# Tuning a minibinder against a DUF1877 family protein

The target is a DUF1877 family protein from Actinomycetes: MSLLVHTYVRGASGTRYFLDDPDDNLAGFEKSRTKLWGSQAARDLGARFFPQLAASDLYVEPEDARAFLAECDLLGDHLAELGEHSGYGADYVQARLANIREAAVRAVDVGGGVIVW

The starting design is a helical minibinder of 67 residues: EEWIRELFILLGGKLSEEDLRHLAEKAESRYGIPPEKFVALVKENASKFKGMTRNQILSAIYNLMEQ

Predicted structure:
């Protein structure tokens, strides 16, 4: 079972609507919540959004989208370390993080947010 | 499971069986919707999904579960 990532916008009623993202929107195995995104390695790097996945789904509101994108870039600078620590390898981490980062880029572009679930 | 395959066929393959397992797991764990009610929810709304993309269907089901 794998996490999914989406870019969303809020409609007039406050309802979240997912944008048409690429069909490949996998954000890692369920165990990546603790082994990768909420790992001690990610926390030691200073991540604040990704570790929320260890205990809940992640909801990044529009006002936080730029900070979240910066956090994606922070983790992206340490793929080898994260790959080794998680046991998934750098290529896996790169692919899953790229999907999340692209969702964050779209969120910034449209004034929307990101959901990982 | 048989209901996963049934829903996969019903939705014209626009959601993979893995997508459907993901949604069903979230329906139960996050929203307290048991599998039989999840299946009914999707079936009752399937006509609304005609012409939608995968992400539009996921968004619609997400919002149905939020209600």

The site combines strand residues of the target, including L4, F18 and W117, with loops carrying acidic residues such as D20, D21 and D57. The binder's helix 2 lies against the target's N-terminus and W117, while helix 4 follows the target from T15 to D21.

All structures and outcomes here are computed predictions, plausible but not confirmed by measurement. Each variant makes one or two swaps in the running best, which at first is the starting design.

## The contact faces of helices 2 and 4

The first variant pairs R30I with N55M. The binder's R30 forms a salt bridge with target D57 and a hydrogen bond with target Y59, while N55 hydrogen-bonds to the target backbone at L19 and D21. The variant is predicted to bind much more weakly, and has no reliable bound structure. Neither hydrophobic replacement can reproduce those polar bonds, so either could be responsible.

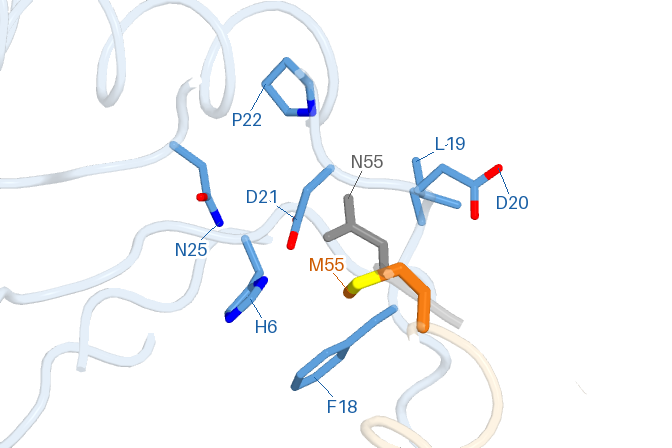
N55M near target L19, D20 and D21, with the old side chain in gray, the new one in orange and target residues in blue. These views use one predicted model apiece and draw its polar contacts as dashes; the discussion ignores those that don't recur across predictions.

Next come E25Q and L58I. The binder's E25 sits near the like-charged target E30, and L58 rests against target F18. Predicted affinity is essentially unchanged, so the starting design stays. Q25 meets target M1 and I58 reaches target H6 as well as F18, but contacts lost elsewhere may cancel these gains.

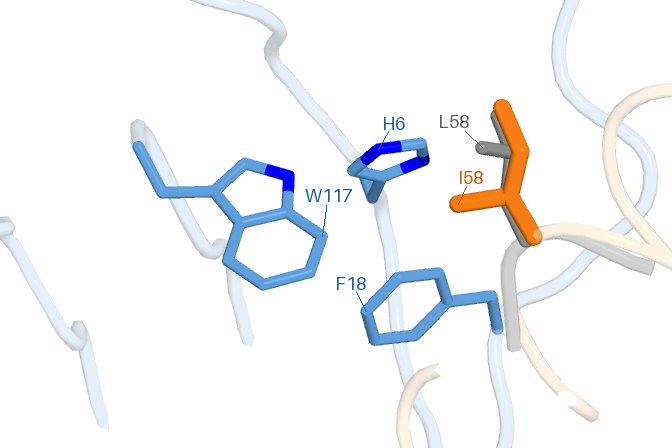
L58I beside target H6, F18 and W117.

M65W enlarges a helix 4 residue that leans on target W117. This swap is expected to reduce affinity. Its placement is uncertain, but a rigid indole may not fit where a flexible methionine does.

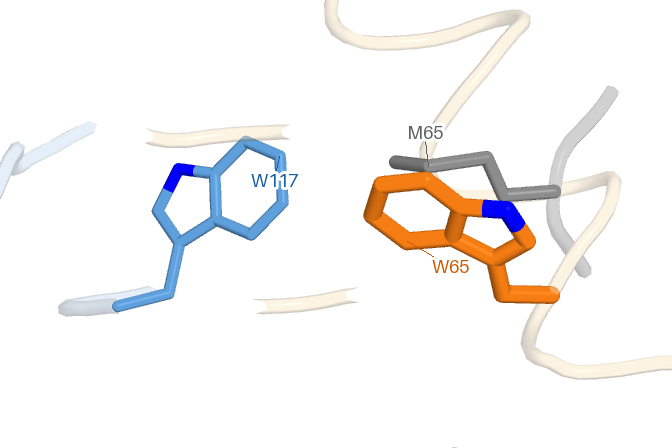
M65W next to target W117.

Another variant combines E28L and R54K. The binder's E28, in helix 2, has no lasting target contact, while R54 in helix 4 hydrogen-bonds to target N25. The pair is predicted to impair binding, and no clear docking emerges. Lysine may fail to match arginine's reach, though the new leucine could also be at fault.

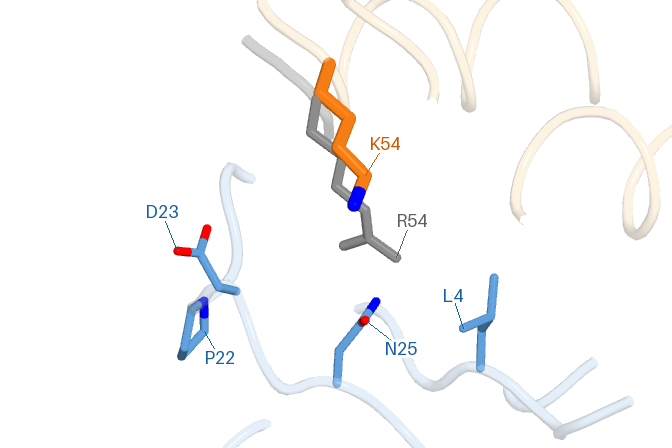
R54K with target P22, D23 and N25.

E18K reverses the charge of a helix 2 residue that only grazes target M1 and S2. The result is expected to be a weaker binder. With so slight an original contact and no dependable new structure, the cause is unclear.

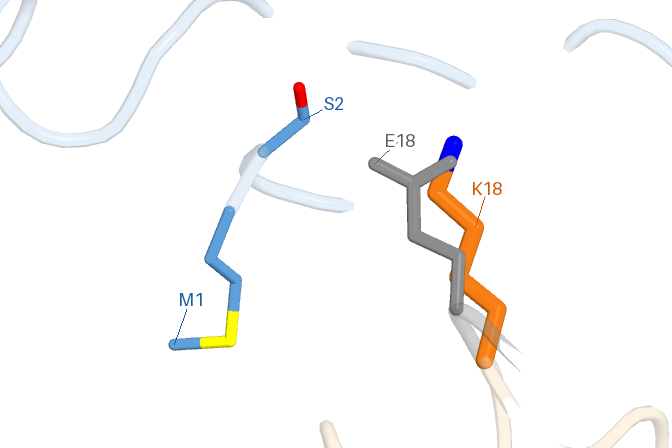
E18K beside target M1 and S2.

S59Y and Y62W both add bulk to helix 4. The binder's S59 sits against target F18 and hydrogen-bonds to its backbone; Y62 hydrogen-bonds to target R16 and contacts target F18, I115 and W117. Together the swaps are predicted to impair binding severely. The complex is poorly defined, plausibly because larger rings crowd a helix already close to the target strand.

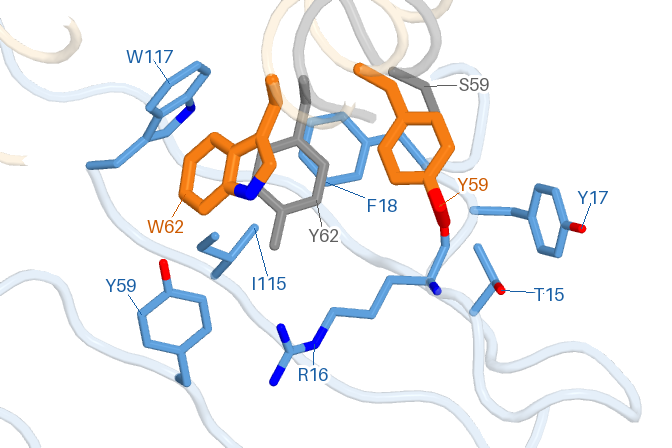
S59Y and Y62W among target R16, F18, I115 and W117.

R54K returns, now with F49M. The binder's R54 bonds to target N25, whereas F49 in helix 3 makes no consistent target contact. This variant is expected to be a far weaker binder and cannot be placed reliably. Losing the phenylalanine might disturb the binder's own packing, adding to any cost of the lysine.

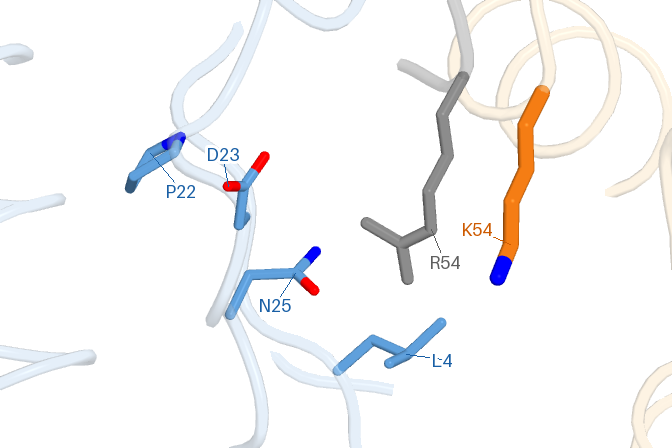
R54K near target L4, D23 and N25.

## Around the target's L4, H6 and F18

E17K changes a helix 2 residue with no steady partner, and L58F changes the leucine lying on target F18. The variant is predicted to bind more tightly and becomes the running best. K17 still has no regular contact, while F58 spreads across target L4, H6, F18 and W117. A broad ring filling this largely aromatic patch is the likelier explanation, although the charge swap is not tested separately.

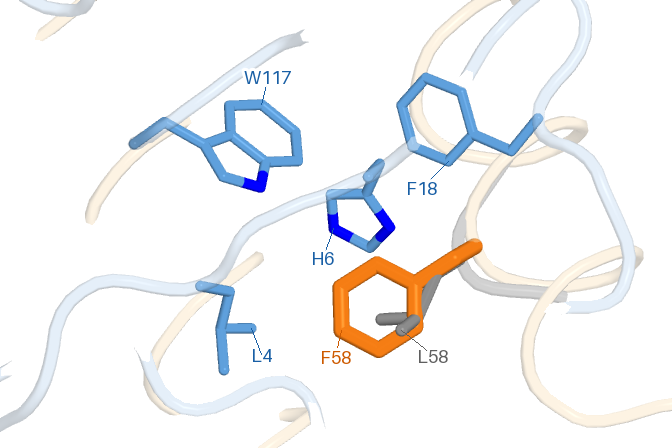
L58F with target L4, H6, F18 and W117.

D19L replaces a helix 2 aspartate that has no stable contact with the target. It is expected to enhance affinity, and is carried forward. The leucine only brushes target L4 and H6, but contacts shift elsewhere: the binder's R54 trades target N25 for a salt bridge with D21, and N55 settles against target L19. Removing a charge beside a hydrophobic patch may make that patch easier to bury.

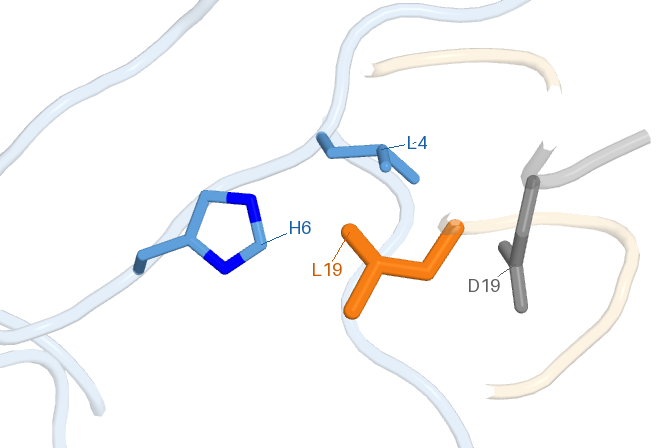
D19L near target L4 and H6.

H22D and F58Q are tried together. The binder's H22 touches target M1, L4 and W117 and bonds to the W117 backbone; F58 now covers target H6 and F18. Much weaker binding is predicted, with no well-defined complex. Smaller polar side chains probably cover this surface poorly, and burying an aspartate would be costly.

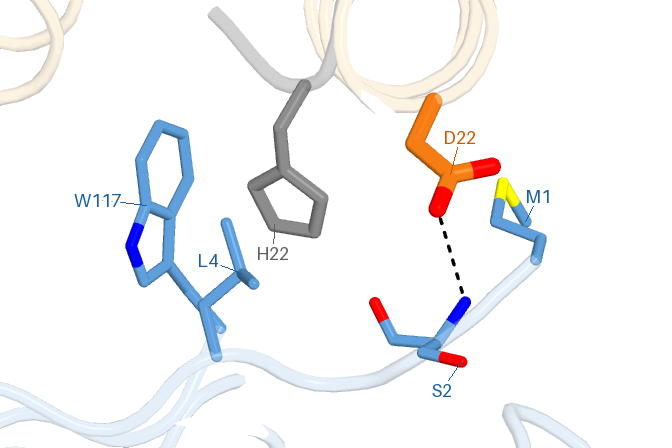
H22D among target M1, S2, L4 and W117.

The next variant carries L19Y and F58M, altering the binder leucine that skims target L4 and H6 and the ring on target H6 and F18. It is expected to reduce affinity sharply. No trustworthy structure shows why, but tyrosine may be too large here, or methionine may lack the flat face the patch favors.

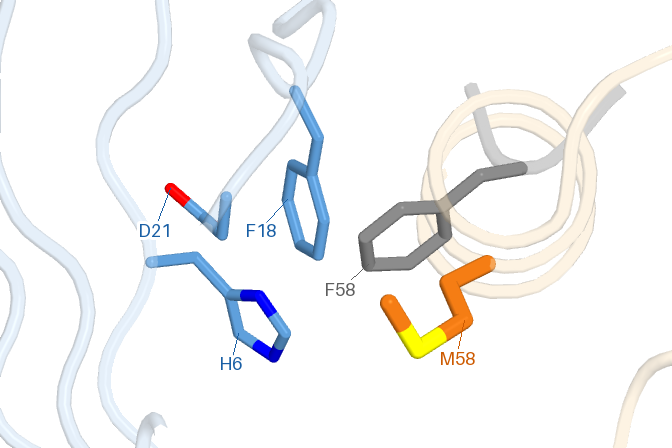
F58M beside target H6, F18 and D21.

K26Y comes with F58N. The binder's K26 lies along target W117 and forms a salt bridge with D57, despite the target's positive R33 nearby; F58 sits on target H6 and F18. This design is predicted to bind far more weakly, and its position on the target is unresolved. Losing the salt bridge, the ring at 58 or both could account for that.

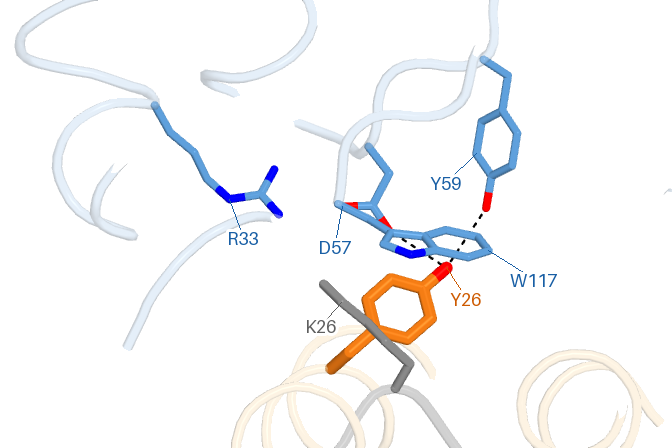
K26Y with target R33, D57, Y59 and W117.

## The polar rim and the target's N-terminus

E25D shortens a binder side chain resting on target M1, and E66R reverses the charge of a helix 4 residue just within reach of target R16. The combination is predicted to impair binding greatly. Without a credible complex the reason is tentative: arginine may repel target R16, and aspartate may fall short of M1.

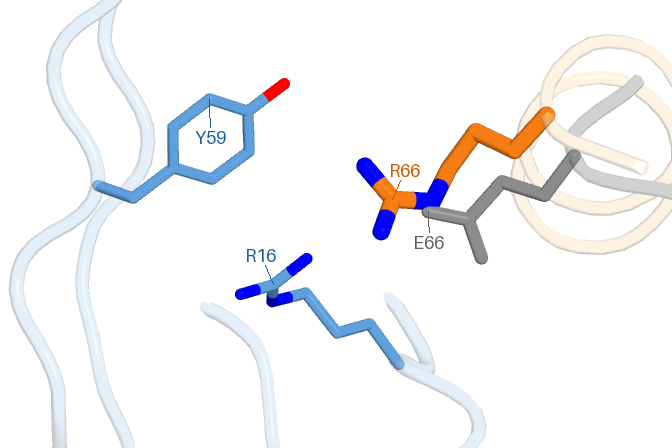
E66R near target R16 and Y59.

R54K is now tested alone. In the running best, R54 bonds to the backbone of target L19 and pairs with target D21. The swap is expected to reduce affinity. Lysine forms a salt bridge with target D23 instead, and the backbone bond disappears. Charge alone seems insufficient: arginine's branched tip can donate hydrogen bonds in ways lysine cannot, which also fits both earlier variants carrying this swap.

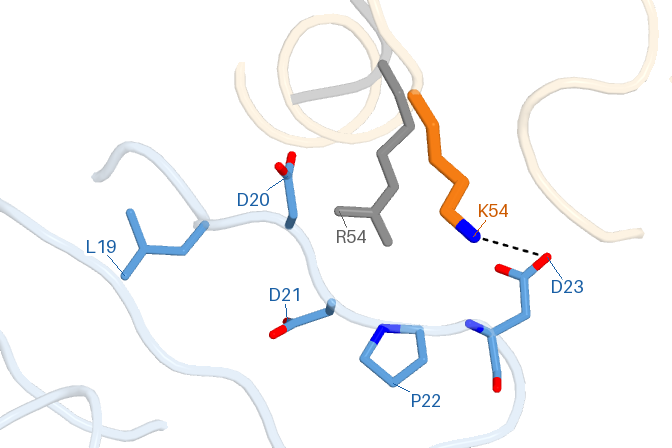
R54K along the target loop from L19 to D23.

E18Y and T53K alter two lightly engaged binder positions. E18 has no persistent contact in the running best, and the loop residue T53 just grazes target Y17. The pair is predicted to improve binding, and both swaps join the running best. Y18 nestles against target M1, L4 and L26 and hydrogen-bonds to the backbone of S2, while K53 finds no steady partner. The tyrosine plausibly extends the hydrophobic interface in a way the earlier lysine at 18 could not, though K53 might help through attraction to the acidic loop.

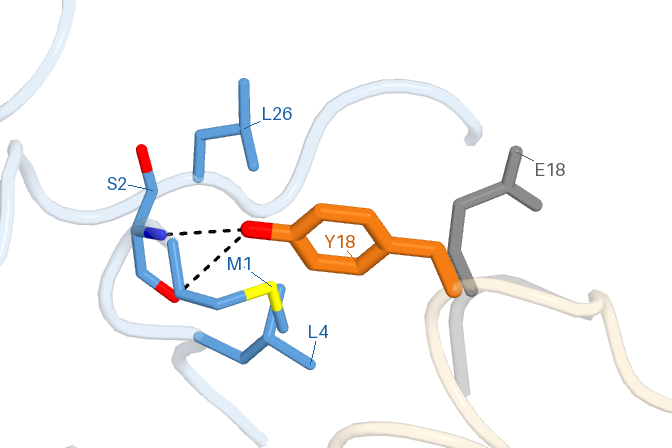
E18Y among target M1, S2, L4 and L26.

## Along the target's strand and beyond it

S59M and N63W replace two polar residues of helix 4. S59 touches target Y17 and bonds to the backbone of target F18, and N63 bonds to the backbone of target R16. The variant is expected to be a much weaker binder, with no convincing bound arrangement. Bulky replacements would probably break these backbone bonds and push the helix away.

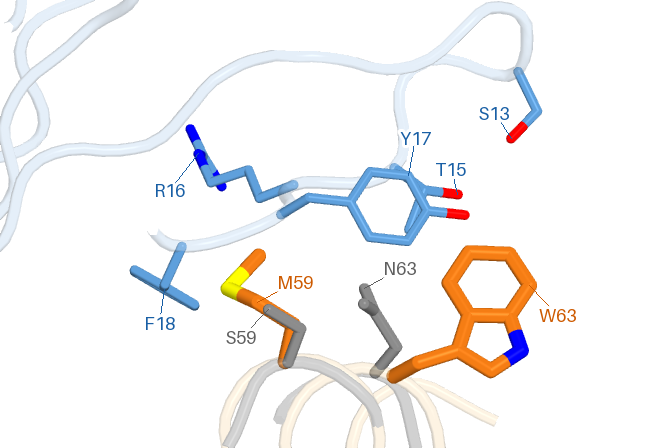
S59M and N63W, laid onto the earlier design's pose, beside target R16, Y17 and F18.

E2A trims a helix 1 residue that does not engage the target. Predicted binding stays about the same, and the swap is not kept. Alanine makes no contact either, as suits a position away from the interface.

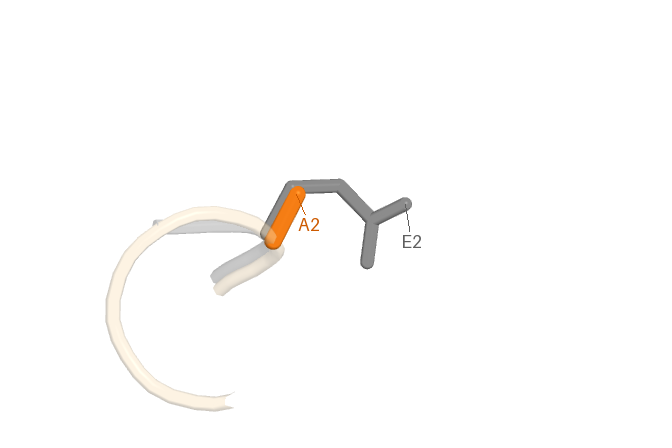
E2A, with no target residue close enough to be drawn.

F58V and S59E change neighbors on helix 4. F58 lies against target H6, F18 and W117, while S59 meets target Y17 and the F18 backbone. A large loss of affinity is expected, and the binder has no settled placement. Valine is probably too short to span the patch, and glutamate may be too long and too charged for serine's niche.

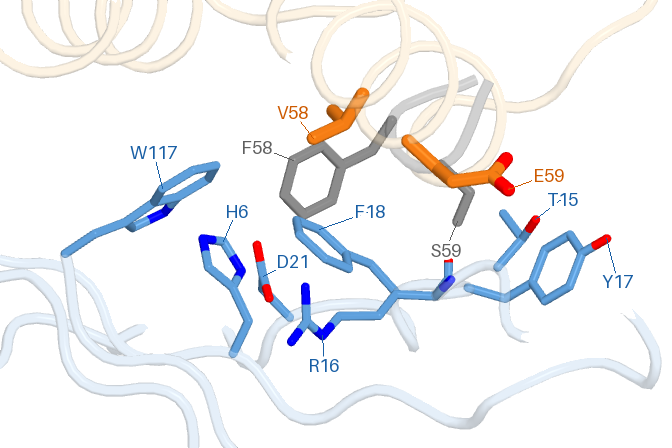
F58V and S59E with target H6, Y17, F18 and W117.

Y18F is paired with F58M. The binder's Y18 contacts target M1, L4 and L26 and bonds to the S2 backbone; F58 spans target H6, F18 and W117. The variant is predicted to bind much more weakly. The new phenylalanine touches target S2, L4 and L26 but lacks the hydrogen bond, and M58 retains only target F18. The binder's N55 also loses hydrogen bonds to the target. Both the missing hydroxyl and the reduced coverage at 58 may contribute.

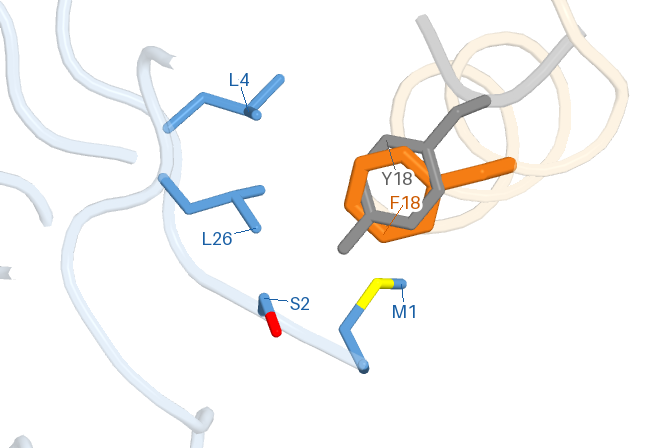
Y18F beside target M1, S2, L4 and L26.

## The whole interface

The best design overall carries E17K, E18Y, D19L, T53K and L58F, and is predicted to bind far more tightly than the starting design.

Its sequence is: EEWIRELFILLGGKLSKYLLRHLAEKAESRYGIPPEKFVALVKENASKFKGMKRNQIFSAIYNLMEQ

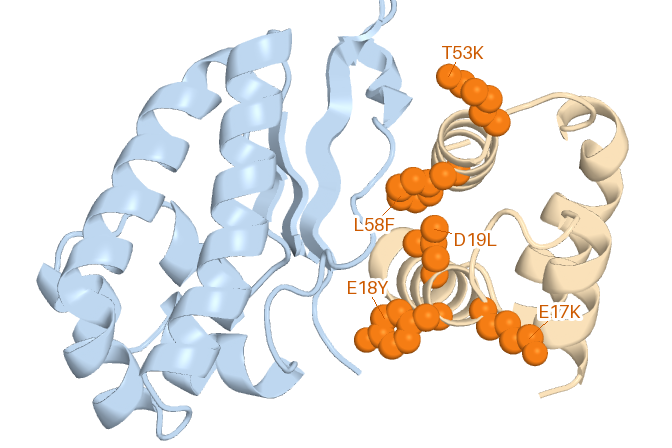
The final complex, with the target in pale blue, the binder in pale orange and side chains that differ from the start as orange spheres.

The predictions favor a binder that covers the target's hydrophobic surface with rings: phenylalanine at 58 over target H6, F18 and W117, and tyrosine at 18 against target M1, L4 and L26, with a hydrogen bond to S2. Both arrive alongside other swaps, so their importance is inferred. Leucine at binder position 19 is favored over aspartate in a direct comparison. The binder's H22, L23, K26 and Y62 complete the packing around target W117.

Around that center, the predictions favor polar side chains of the right shape. The binder's N55, S59 and N63 bond to the target backbone, K26 and R30 engage target D57 and Y59, and arginine at 54 suits the acidic loop better than lysine. The changes to avoid, mostly judged from paired swaps, are extra bulk at binder positions 59, 62, 63 and 65, smaller or polar replacements for the ring at 58, and hydrophobic residues in place of those polar anchors.